The target is bacterial dihydrofolate reductase, the enzyme that reduces dihydrofolate to tetrahydrofolate. The site spans several strands, a short helix and the neighboring loops, mixing nonpolar and charged side chains.

Target sequence: MVCIIVAIDRRGAIGRGGDLLFYIKDDLRRFKALTMGNTLVMGRRTFESLPKGALPGRRNIVVSRNAAYTAPGIEVAPSLEAALALAADGPGDTFVIGGGQIYAQALAKADVLELTVVDAEAEAPDTYFPAIPLDDYRVEKIERGEGYSFVTLVKV

The starting design is a helical minibinder of 65 residues: HERLVAFMREAHRQDPKAAEILLRNHIGGPRPGPRHDRRVAKVIRYAAEGKSDEAVLAAIQEVLN

Nothing here is measured at the bench; structures and outcomes alike are computed predictions. Each design makes changes to the best binder so far, the incumbent, and is compared with it.

## Design 1

What follows from A to K at position 11, Q to M at 14 and L to I at 23?

Predicted binding is far weaker. In the incumbent, binder A11 grazes target V139 and I142, binder Q14 hydrogen-bonds to the I142 backbone, and binder L23 grazes target L134. Lysine may be too bulky here, and methionine's side chain cannot replace that bond, but the new design has no reliable pose to confirm either idea.

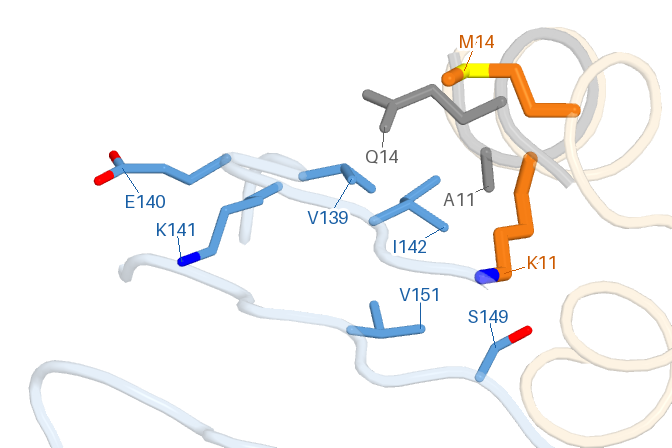
Q to M at 14 and A to K at 11 near target V139 and I142, with old side chains gray, new ones orange and target residues blue. The close-ups each come from a single predicted structure, whose polar contacts are dashed; some don't hold up in repeat predictions, and the text doesn't count them.

## Design 2

How does the binder fare with H to F at position 26 and A to L at 47?

It is predicted to bind better and becomes the incumbent. Binder H26 hydrogen-bonds to the backbone of target I132 and L134; F26 instead lies against target I8, F129, I132 and L134, with a main-chain bond to I132. Binder position 47 has no lasting target contact either way. Added nonpolar contact may help, but neither change is tested alone.

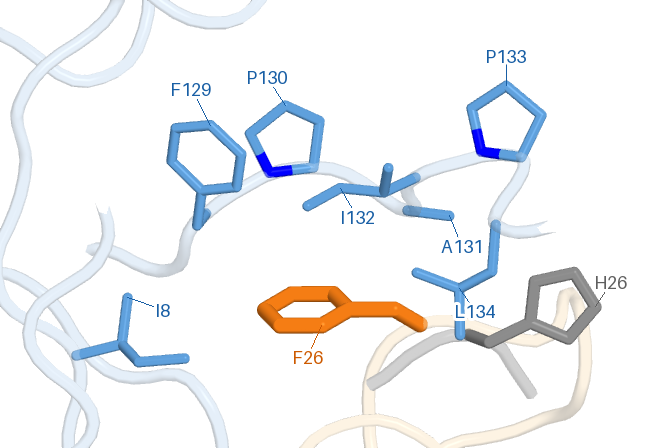
H to F at 26 among target I8, F129, I132 and L134.

## Design 3

What about A to V at position 11, D to Y at 15 and R to V at 31?

Computed binding goes down sharply. Binder Y15 rests against target R144 and S149 without the salt bridge and hydrogen bond that D15 makes to them, a plausible cost. Binder V11 meets target I142, whose backbone bond to binder Q14 disappears. Binder position 31 touches target Y128 as before.

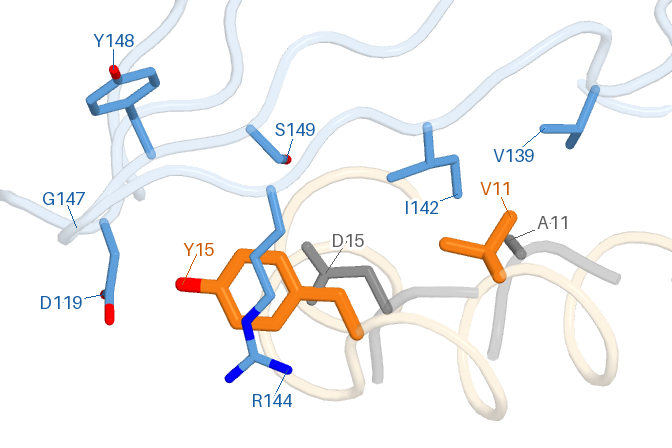
D to Y at 15 and A to V at 11 beside target I142, R144 and S149.

## Design 4

What is the effect of H to F at position 12, G to K at 28 and A to G at 58?

The set is predicted to be neutral, and the incumbent stays. Binder positions 12 and 58 make no lasting target contact, and binder K28 only brushes target A131, consistent with so little effect.

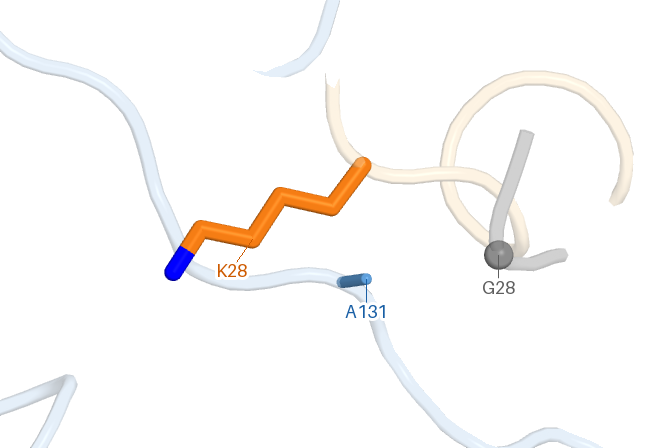
G to K at 28 near target A131, with the old binder laid onto the new pose.

## Design 5

What comes of F to H at position 26, G to K at 28 and P to I at 32?

Predicted binding is stronger, and all three changes carry forward. Binder H26 regains its bonds to the backbone of target I132 and L134, binder K28 brushes target A131, and binder I32 touches target R11 as proline does. Binder E20 gains a salt bridge to target R10, although binder R24 brings a like charge close. Restored hydrogen bonding may contribute, but design 2 improves with the opposite swap, so the accompanying changes may matter.

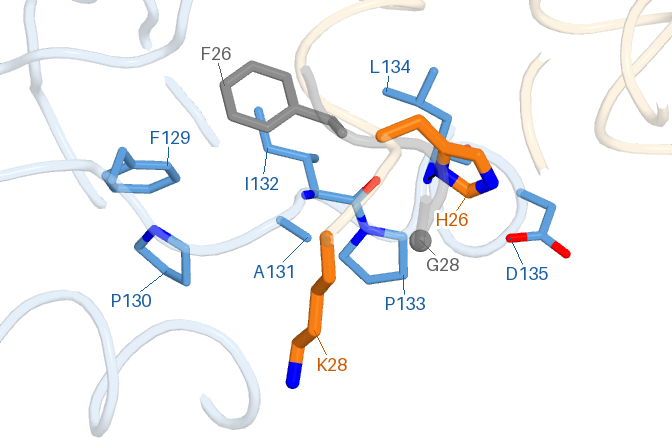
F to H at 26 and G to K at 28 along target A131, I132 and L134.

## Design 6

How do R to V at position 3 and F to Y at 7 play out?

They are computed to be strongly unfavorable. Binder F7 nestles among target L134, Y137, R138, V139 and L153. Y7 keeps all but R138, yet its hydroxyl may suit this largely nonpolar patch poorly. Binder position 3 also shifts from target V156 to D135, so the cause is uncertain.

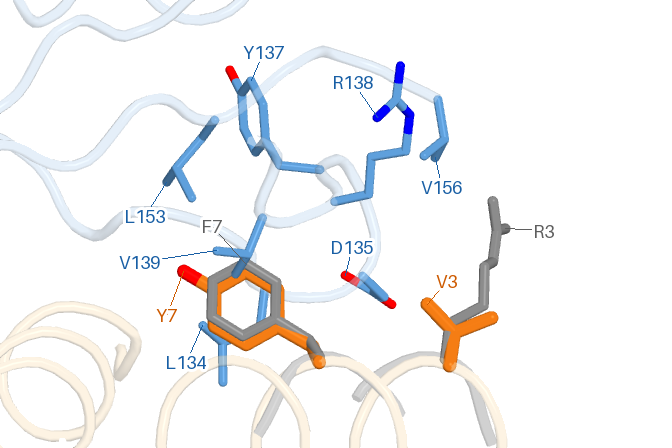
F to Y at 7 and R to V at 3 near target L134, D135, V139 and L153.

## Design 7

What happens with A to L at position 19, H to F at 26 and H to L at 36?

The design is predicted to bind worse. Binder F26 touches target P133 and L134, lacking both histidine's hydrogen bonds and the reach to target I8 and F129 seen in design 2. That uncompensated loss is a possible cause, as neither new leucine holds a target contact.

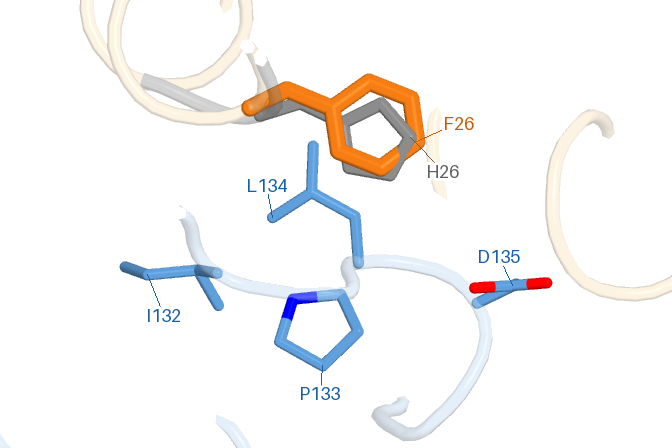
H to F at 26 beside target P133 and L134.

## Design 8

Where do A to L at position 11 and H to W at 26 lead?

Computed binding falls steeply. Binder W26 covers target P133, L134 and D135 but forfeits histidine's bonds to the backbone. Binder L11 presses on target V139, and binder Q14 loses its bond to target I142. The extra bulk may unseat these polar contacts.

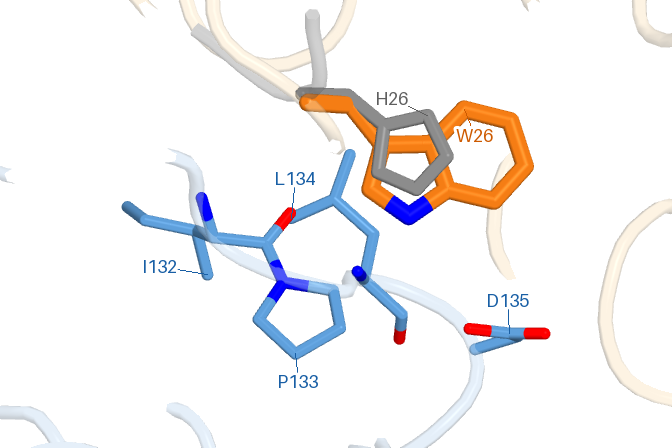
H to W at 26 beside target P133, L134 and D135.

## Design 9

What results from E to F at position 10, A to L at 11 and D to L at 15?

The combination is predicted to be highly deleterious. The pose changes: binder F10 takes the patch around target L134, V139 and L153 that binder F7 fills in the incumbent. Both new leucines meet target V139 and I142, and the salt bridge to target R144 is gone. A second aromatic ring may draw the helix out of register.

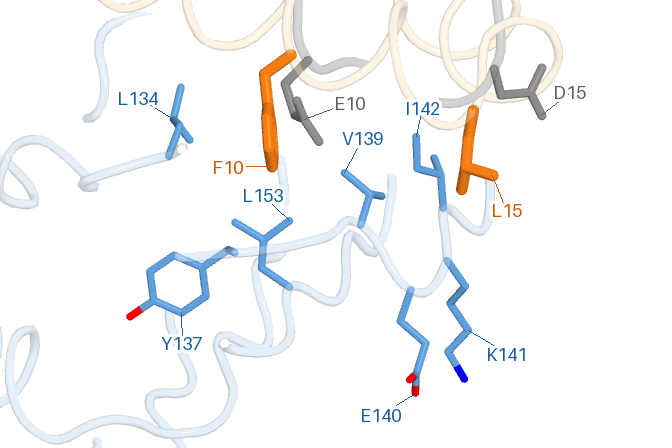
D to L at 15 and E to F at 10 near target L134, V139 and I142, with the old binder laid onto the new pose.

## Design 10

How does the binder respond to E to Q at position 10, D to L at 15 and A to G at 18?

It is predicted to bind much worse. Binder Q10 adds a hydrogen bond to the backbone of target V139, but binder L15 cannot make aspartate's polar links to target R144 and S149. Binder G18 loses alanine's contact with target I142 and may also loosen its own helix.

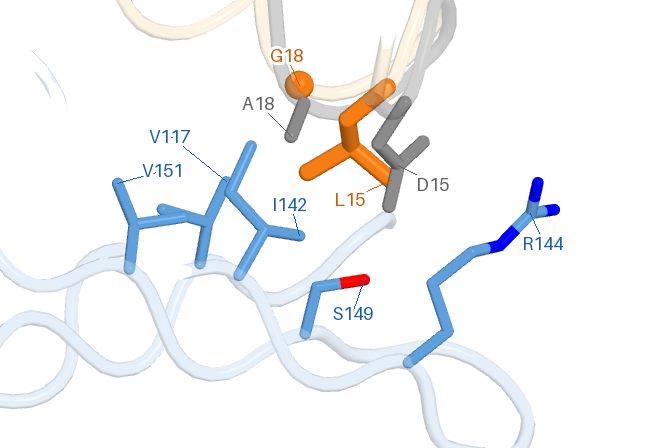
D to L at 15 and A to G at 18 near target V117, I142 and R144.

## Design 11

What do D to E at position 15 and A to L at 18 do?

Computed binding goes down. Binder E15 keeps the charge and touches target R144, yet loses the salt bridge and the bond to target S149. Binder L18 reaches beyond target I142 to V117 and V151, while binder Q14 loses its backbone bond. Fit seems to matter more than added contact.

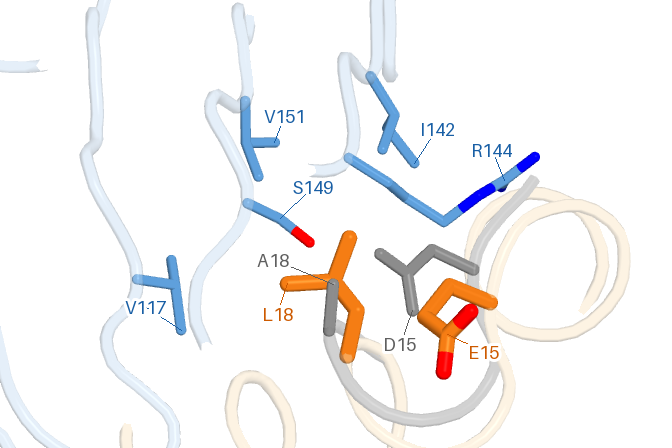
A to L at 18 and D to E at 15 near target V117, R144 and V151.

## Design 12

And A to F at position 11, D to E at 15 and A to M at 18?

Predicted binding is much weaker. Binder E15 does form a salt bridge with target R144 here, though no hydrogen bond to S149. Binder F11 reaches target V139, I142 and V151, and binder M18 meets target V117, D119, Y148 and S149. Binder Q14 trades its bond to target I142 for one to R144, suggesting that the larger residues displace this segment.

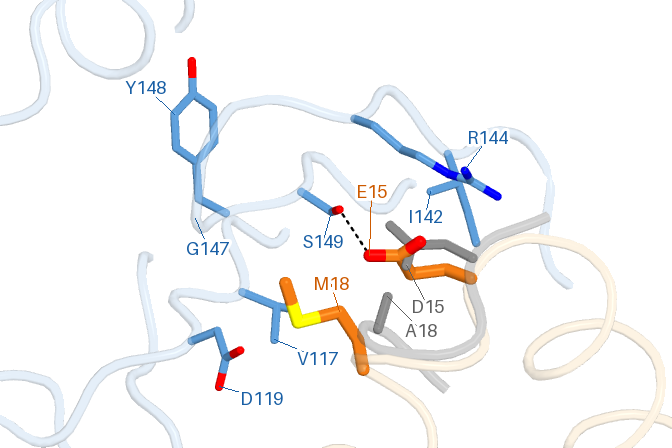
A to M at 18 and D to E at 15 near target V117, R144 and S149.

## Design 13

What follows from H to F at position 26, I to P at 32 and N to Q at 65?

The changes are computed to be unfavorable. Binder F26 leans on target I132, P133 and L134 without histidine's hydrogen bonds, and binder P32 only skims target R11. Either loss could matter; binder position 65 holds no target contact before or after.

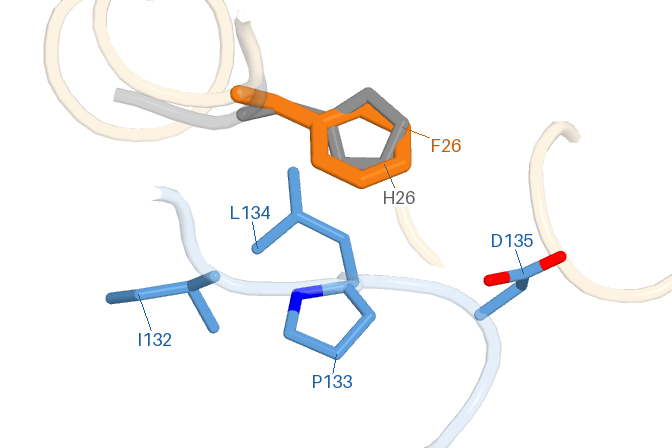
H to F at 26 against target I132, P133 and L134.

## Design 14

How do M to I at position 8 and A to F at 18 fare?

They are predicted to be strongly deleterious. Binder I8 loses methionine's faint contact with target L134. Binder F18 spreads over target V117, I142 and V151, while binder E20 and I21 part from target R10 and D119, respectively. The ring may wedge the second helix out of place.

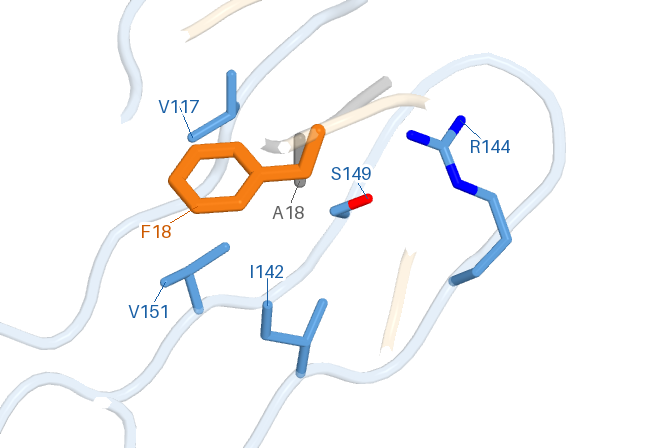
A to F at 18 among target V117, I142 and V151.

## Design 15

What is the effect of R to G at position 3, F to D at 7 and R to V at 31?

Computed binding drops a long way. Binder D7 gains a salt bridge to target R138 and a bond to the V139 backbone, but gives up target L134, Y137 and L153. Polar links probably cannot repay the lost ring. Binder G3 also leaves target V156, and binder position 31 has no lasting contact either way.

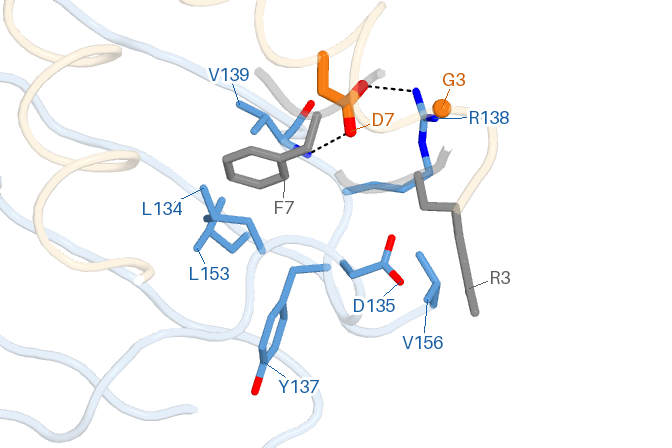
F to D at 7 and R to G at 3 near target L134, R138 and V139.

## Design 16

What happens with R to Y at position 3 and I to E at 21?

The design is predicted to bind far worse. Binder I21 sits against target R10, V117 and D119, whereas E21 holds no contact, perhaps because D119 repels it. The pose changes, with binder Y3 beside target I8, R10, R11 and G12, so the individual effects are hard to separate.

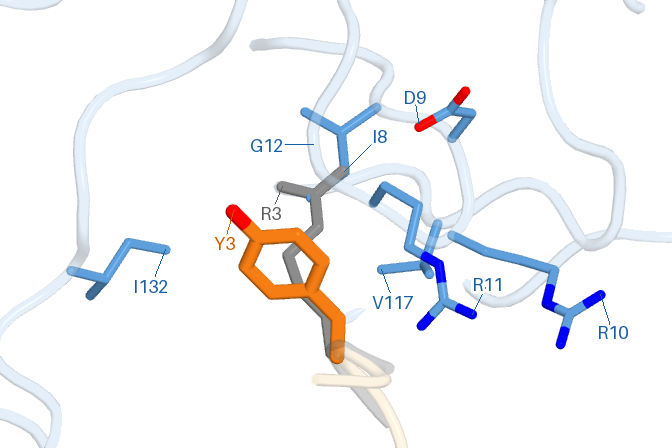
R to Y at 3 near target I8, R10 and R11, with the old binder laid onto the new pose.

## What the target wants

Design 5 is the overall best and is predicted to bind far better than the start. Its net changes are G to K at position 28, P to I at 32 and A to L at 47, whose sparse contacts do not readily explain the gain.

Final sequence: HERLVAFMREAHRQDPKAAEILLRNHIKGPRIGPRHDRRVAKVIRYLAEGKSDEAVLAAIQEVLN

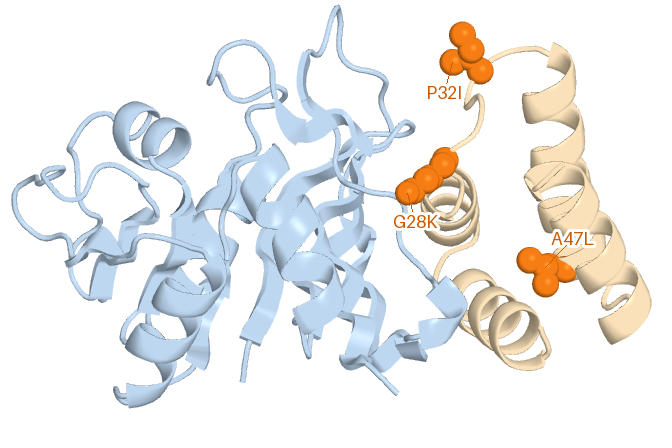
The final complex, with the target pale blue, the binder pale orange and side chains that differ from the start as orange spheres.

Because the changes come in groups, preferences at single positions are inferences. The predictions favor phenylalanine at binder position 7 for the nonpolar patch around target L134, V139 and L153, and a nonpolar residue such as isoleucine at binder position 21 against target V117. They also favor well-placed polar groups: binder Q14 for the backbone of target I142, binder D15 for target R144 and S149, and binder H26 for the backbone of target I132 and L134, although phenylalanine at 26 appears in one improved design.

The predictions favor keeping binder positions 11 and 18 as alanine. They disfavor bulk there, a hydroxyl or charge at 7, an acid at 21 and every tested replacement of D15, even when new contacts appear.